Scientist: A tryptophan sits on a helix of our target, a BrnT family toxin, at the site facing a 68-residue minibinder.

The target sequence is MFYEWDDSKAQVNAIKHGVEFKKIGQFDWDTAVVDLDHRKDFVESRYIAAGYIKDRLHIAVFTIRDENVSLIGLLKANSREIKRYEKKT

The starting binder is QETPEEELERFFRGQIRLFEKLIAAYERAAAGDDGDEEIRRAIADAERHLAAERRDYERFLERARRLQ

Computed backbone of the complex, before any changes:
Amino acid sequence: MFYEWDDSKAQVNAIKHGVEFKKIGQFDWDTAVVDLDHRKDFVESRYIAAGYIKDRLHIAVFTIRDENVSLIGLLKANSREIKRYEKKT
Amino acid sequence: QETPEEELERFFRGQIRLFEKLIAAYERAAAGDDGDEEIRRAIADAERHLAAERRDYERFLERARRLQ
Repeated sequence: MFYEWDDSKAQVNAIKHGVEFKKIGQFDWDTAVVDLDHRKDFVESRYIAAGYIKDRLHIAVFTIRDENVSLIGLLKANSREIKRYEKKT
Repeated sequence: QETPEEELERFFRGQIRLFEKLIAAYERAAAGDDGDEEIRRAIADAERHLAAERRDYERFLERARRLQ
């Protein structure tokens, strides 16, 4: 599978942000903007992507493990994040 | 309405696009500091992943043609 995640993190994310991790399967990578997460991680680099799921821009926070996207967070983009995405595209 | 075959193709293309965008993100990070060994290594690693994903996509396309 291309995507993986910790089930407890998925549960916390769903409670906190109202978005199920499984929706990442519909994430549009063709138009996504991907950047490095500036927080330093001595083991794994973290990435932040802004991209659409259906008609709504989302923010995905993830790492890469063994060629898989290991999802850490998934949430609907706020207005500042939408404006930043629009400037980059 | 997306067919299962279209969904699989989108999945493989998505992986290719992801690694392309990761490489671009690392290249942007390196533009101000070419001497960062960790960034160069991350680019090489992402390039290896991209090559692997492209090979998997090619195999998927070949299999799909034979079944049609």

What kind of evidence do we have?

Colleague: Every structure and binding effect here is predicted by computation, and none is measured in a laboratory. Each candidate makes changes to the current lead, the best binder so far.

Scientist: Take F11V/Q15M/K21M/L22E, on the binder's first helix. F11 rests on target F2, which Q15 grazes. K21 hydrogen-bonds to the backbone of target D30 and A32, and L22 meets target Y47 and I64. Would the modelled binder hold on more firmly?

Colleague: No, less firmly, and its placement is uncertain. Putting glutamate against hydrophobic residues may be costly, but the four effects can't be separated.

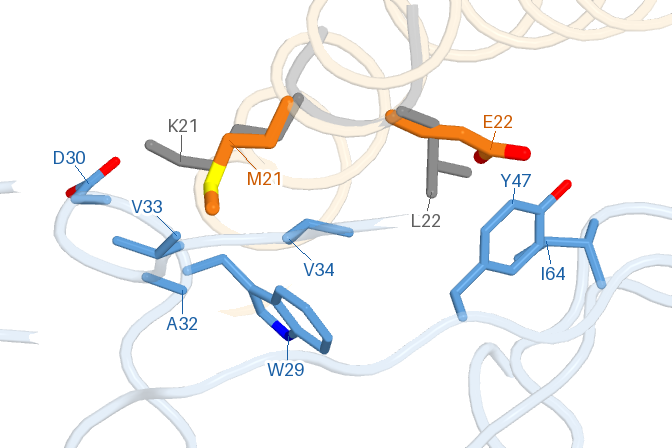
K21M/L22E is overlaid on the earlier pose near target D30, A32, Y47 and I64, with old side chains gray, new ones orange and target residues blue. In every panel, a dashed line is a polar contact in that particular model; the discussion ignores those that don't recur across predictions.

Scientist: Binder F19 lies against target I64. How does F19L compare with the current lead in predicted affinity?

Colleague: It matches closely, so the starting design stays. Leucine touches target M1 instead, as do binder H49 and E53. These contacts may offset the loss of the ring.

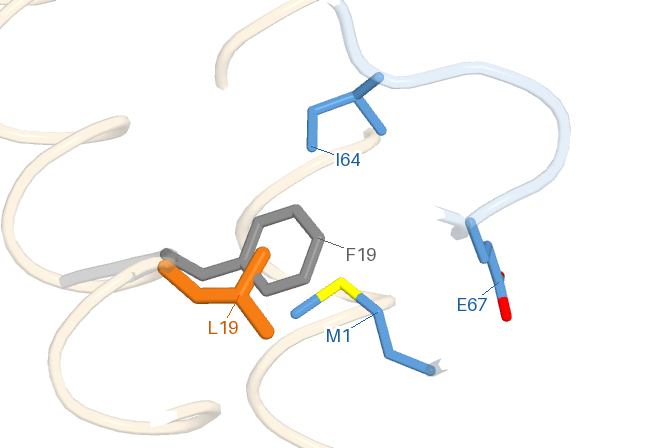
F19L is shown with target M1, I64 and E67.

Scientist: In F11W/F19Y/A29L/A52I, the old phenylalanines contact target F2 and I64, while the alanines just reach target L36 and E67. Is this predicted to be the better binder?

Colleague: No, predicted worse, with no reliable pose. All four side chains grow, so crowding is possible.

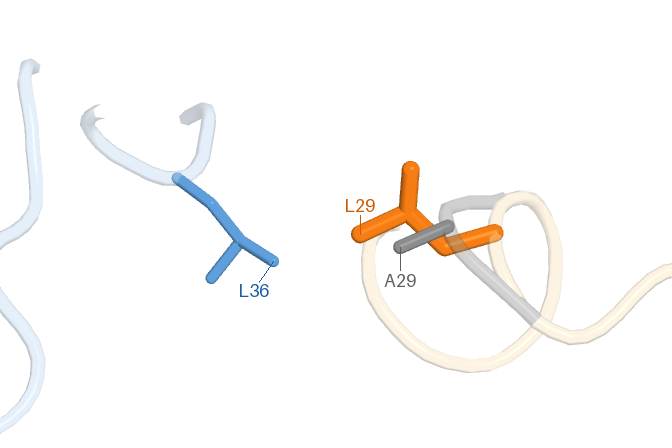
A29L is overlaid on the earlier pose beside target L36.

Scientist: F11L alone replaces the ring that sits against target F2. Does predicted binding go up, down or stay flat?

Colleague: Up by a lot, and this becomes the current lead. Leucine keeps the contact with target F2, and binder L8 and F12 join it. The smaller side chain probably lets its neighbours close around the target's ring.

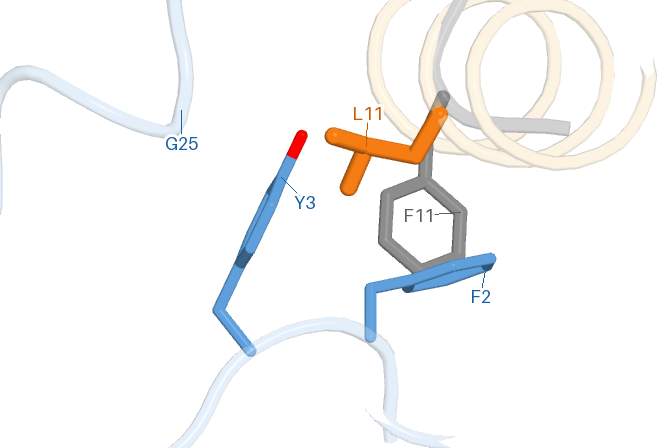
F11L is shown with target F2, Y3 and G25.

Scientist: Binder R10 hydrogen-bonds to the backbone of target G25, and Q15 rests on target F2. G14 skims target W29, and A25 skims target V34 through L36. Would R10S/G14V/Q15E/A25D be expected to grip more firmly?

Colleague: No, far less firmly, and no convincing pose emerges. Losing arginine's reach could matter, as could adding acids near target D35 and E67.

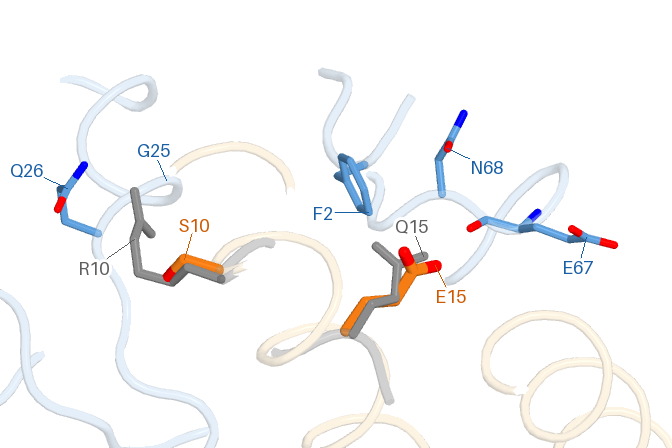
R10S/Q15E is overlaid on the earlier pose near target F2, G25 and E67.

Scientist: Binder R17 lies on that tryptophan, target W29, and forms a salt bridge with target D30. How does R17N compare in computed affinity?

Colleague: It falls short of the current lead. Asparagine touches both residues but is neutral, so the missing salt bridge is the likely cost.

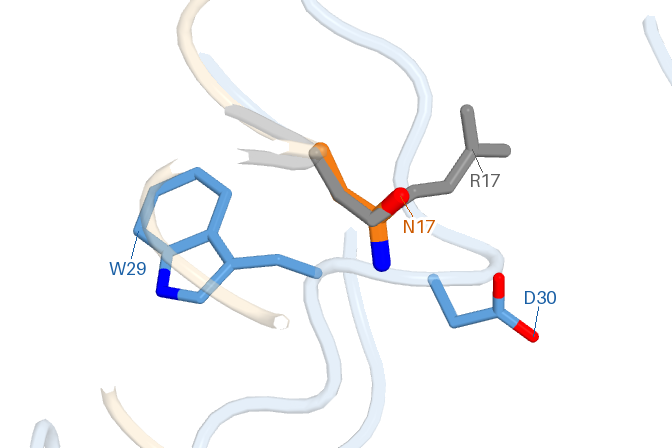
R17N is shown with target W29 and D30.

Scientist: Binder L22 sits among target V34, Y47 and I64. Is L22I predicted to bind better?

Colleague: Yes, predicted better, and it is carried forward. Isoleucine keeps target Y47 and I64 but loses V34, while binder K21 stops packing against target D30. Branching nearer the backbone may fit these strands better, though the contacts don't explain the gain.

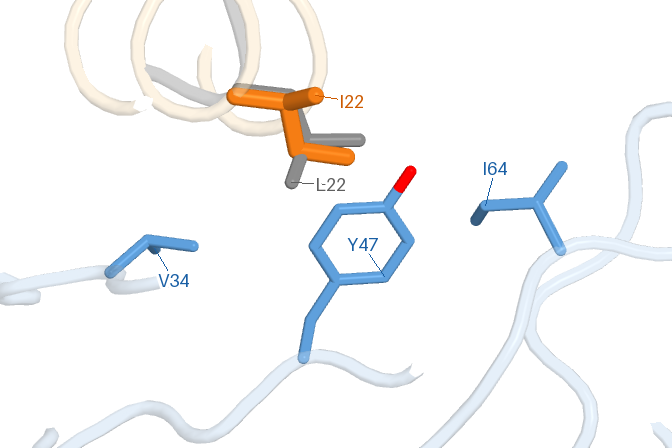
L22I is shown with target V34, Y47 and I64.

Scientist: Consider L18N/F19D/Y26E/R28P. Binder L18 contacts target W29, V34 and F62, F19 meets target I64, and Y26 covers target L36 and Y47. R28 hydrogen-bonds to target V34's backbone and pairs with D35. Is modelled binding up, down or flat?

Colleague: Sharply down, without a dependable pose. Polar groups replace much of the hydrophobic face, and proline can disrupt a helix, so several causes are plausible.

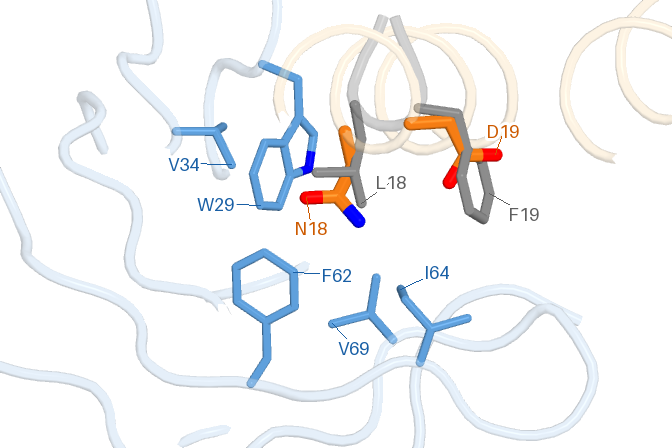
L18N/F19D is overlaid on the earlier pose near target W29, F62 and I64.

Scientist: Binder L8 leans on target F2. Would L8E give a firmer predicted hold?

Colleague: No, about as firm as before, and it isn't kept. Glutamate only brushes target F2, while binder R17 and K21 gain contacts with target D30, perhaps compensating.

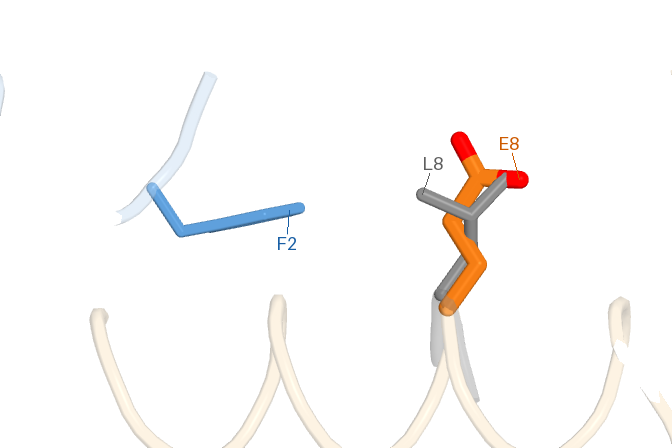
L8E is shown with target F2.

Scientist: L11M/L18W/I22L/R28I alters L11 on target F2, L18 by target W29 and F62, I22 on target Y47 and I64, and R28, the partner of target D35. How does its expected affinity compare?

Colleague: It falls far short of the current lead, and its position is unresolved. Tryptophan may be too bulky, and isoleucine can't make a salt bridge, but neither change is isolated.

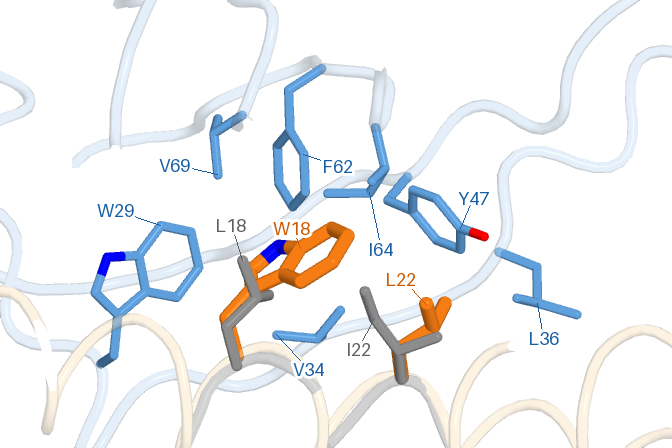
L18W/I22L is overlaid on the earlier pose near target W29, Y47, F62 and I64.

Scientist: L11F restores phenylalanine where binder L11 meets target F2. Is that predicted to be better?

Colleague: No, predicted far worse. The ring contacts target M1 instead, binder F12 and Q15 lose target F2, and binder L18 loses target V34. This supports the idea that a ring here disturbs its neighbours' packing.

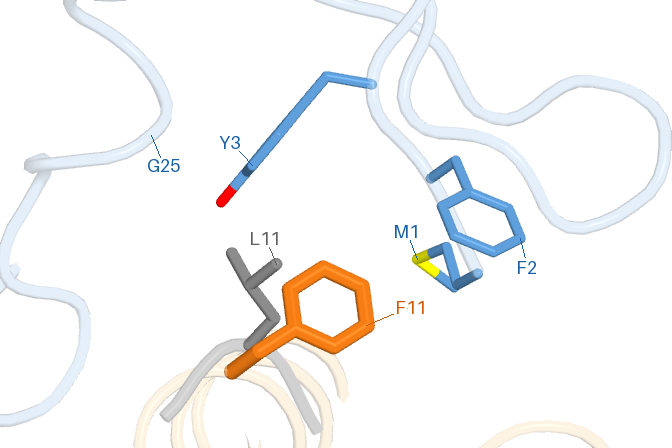
L11F is shown with target M1, F2, Y3 and G25.

Scientist: R10H replaces the arginine bonded to target G25's backbone. Is computed binding up, down or flat?

Colleague: Down by a wide margin. Histidine scarcely reaches target G25, the hydrogen bond disappears, and binder L18 loses target V34. That backbone seems to need a long donor.

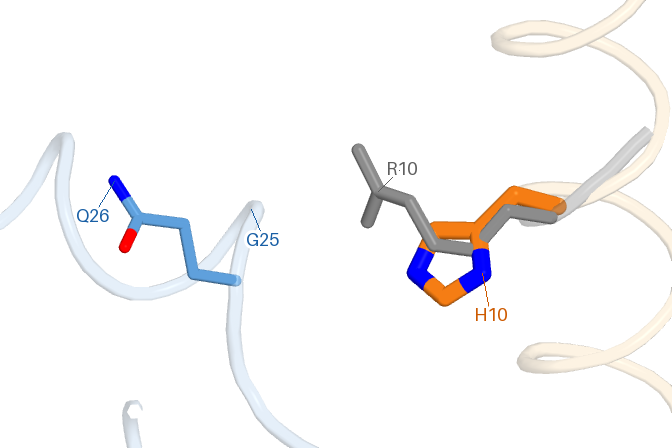
R10H is shown with target G25 and Q26.

Scientist: Binder L18 nestles among target W29, V34 and F62. With L18K, would the modelled hold be firmer?

Colleague: No, far weaker. The binder adopts another pose, with the lysine at target K88 and T89. The original hydrophobic patch probably can't accommodate a charge.

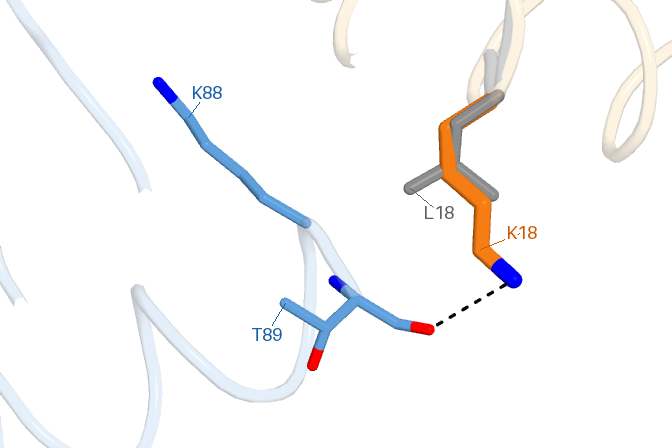
L18K is shown by target K88 and T89, with the old binder overlaid on the new pose.

Scientist: In Q15G/L18M/A25V/E38R, binder Q15 starts on target F2, L18 in that same patch, and A25 on target L36. E38, on the second helix, makes no lasting contact. How does predicted affinity compare?

Colleague: It closely matches the current lead, which stays. Methionine reaches target M1, W29, F62, I64 and V69, and valine adds target V34. However, binder positions 11, 12 and 15 lose target F2, and binder R28 loses its backbone bond. Gains and losses may cancel.

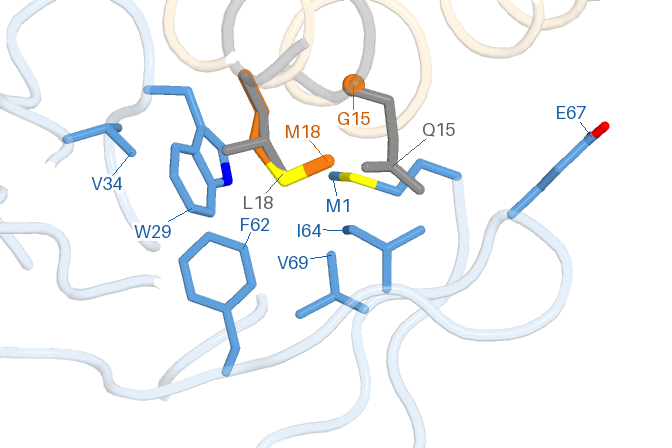
Q15G/L18M is shown with target M1, W29, F62, I64 and V69.

Scientist: And L18M alone, replacing the leucine against target W29, V34 and F62? Is it predicted to bind better?

Colleague: Yes, predicted better, making it the current lead. Methionine gives up target V34 but adds I64 and V69, and binder I22 gains target F62. A longer, flexible, uncharged chain seems to fill this patch more completely.

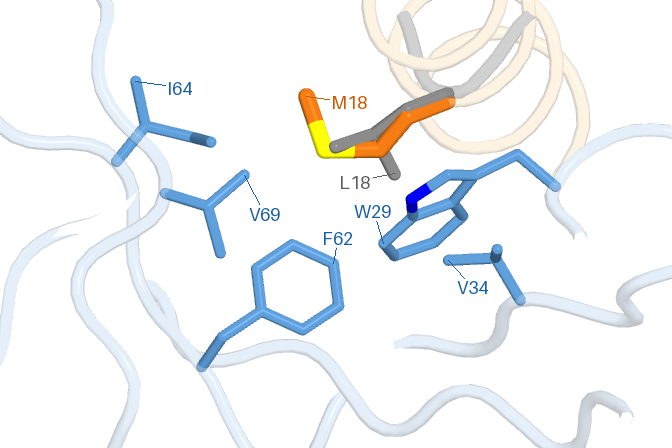
L18M is shown with target W29, V34, F62, I64 and V69.

Scientist: Binder R10 and K21 bond to the target backbone, F12 touches target F2, and I22 meets target Y47, F62 and I64. Does R10K/F12I/K21F/I22R send expected binding up, down or leave it flat?

Colleague: Far down, in a different pose. Binder K10 and I12 have no stable contact, while F21 and R22 move to the area of target D35 and I48. Lost backbone bonds and a charge facing hydrophobic strands could both contribute.

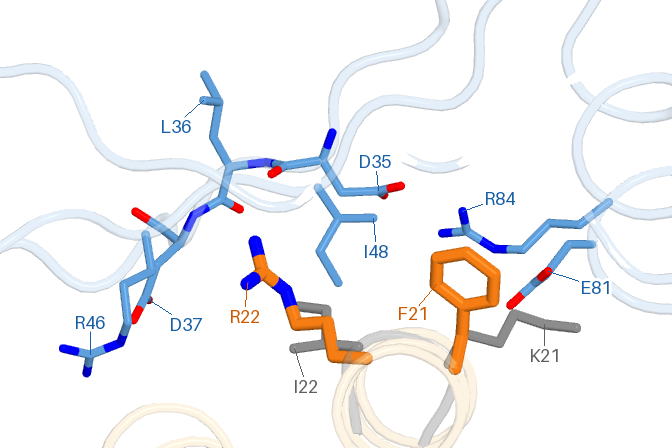
K21F/I22R is shown near target D35, I48, E81 and R84, with the old binder overlaid on the new pose.

Scientist: Consider Y26W/E37D/E38R/A46N. Binder Y26 covers target L36 and Y47 and hydrogen-bonds to target S45 and Y47. The others, on the second helix, have no steady partner. Would the predicted grip be firmer?

Colleague: Yes, firmer, and all four changes are kept. Tryptophan retains the packing and the bond to target Y47, and now presses against target S45 without bonding to it. Binder N46 grazes target Y47, and binder F19 gains target E67. The broader ring plausibly helps, but it can't be credited separately.

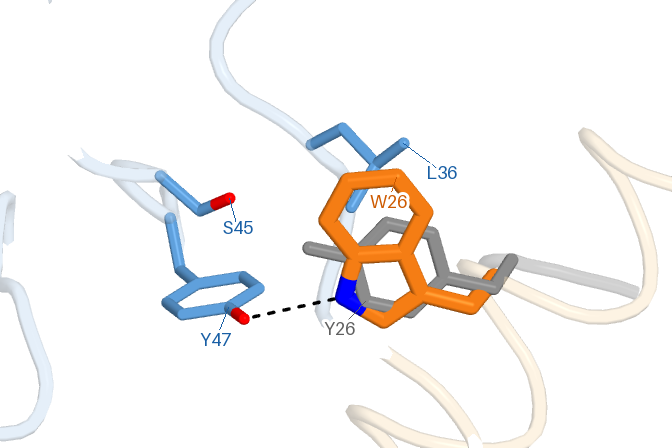
Y26W is shown with target L36, S45 and Y47.

Scientist: Binder H49, on the second helix, touches target E67. How does H49R compare in modelled affinity?

Colleague: It matches the current lead closely, so histidine stays. Arginine lies against target I64 and forms no salt bridge with target E67, so it may simply trade one contact for another.

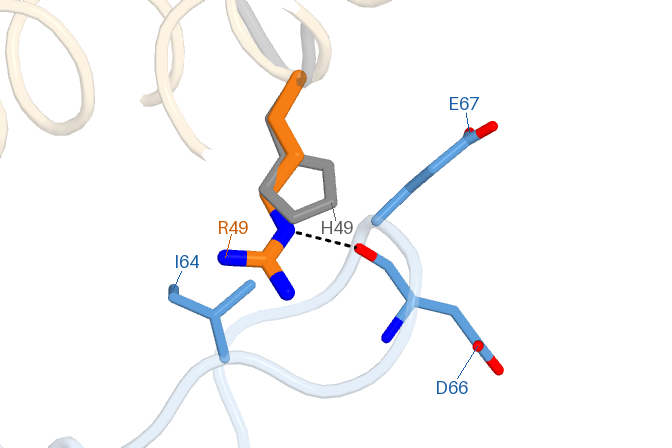
H49R is shown with target I64, D66 and E67.

Scientist: Which design comes out best overall?

Colleague: The one carrying F11L/L18M/L22I/Y26W/E37D/E38R/A46N. It is predicted to bind far better than the start, with a confidently modelled interface.

Its sequence is QETPEEELERLFRGQIRMFEKIIAAWERAAAGDDGDDRIRRAIADNERHLAAERRDYERFLERARRLQ

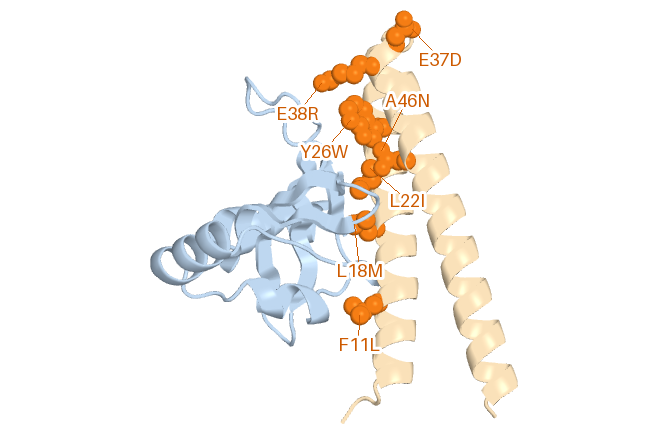
The final complex is shown with the target pale blue, the binder pale orange and side chains that differ from the start as orange spheres.

Scientist: So what does this target want from a binder?

Colleague: The predictions favor one helix carrying most of the interface, with closely fitted hydrophobic side chains. Leucine at binder position 11 appears to let its neighbours gather around target F2. Methionine at 18 spans target W29, F62, I64 and V69, and isoleucine at 22 meets target Y47, F62 and I64. An aromatic at 26 covers target L36 and Y47, though tryptophan's advantage is seen only alongside other changes.

They also favor long, positively charged side chains around that face. Binder R10 reaches the backbone of target G25, and binder R17 pairs with target D30. Binder K21 bonds to the backbone of target D30 and A32, and binder R28 pairs with target D35, although neither is changed alone.

Binder positions 8, 19 and 49 tolerate the single changes tried. The predictions argue against phenylalanine at 11, lysine at 18, and shorter replacements for the arginines at 10 and 17. Less directly, the combined changes also warn against a charge at 22.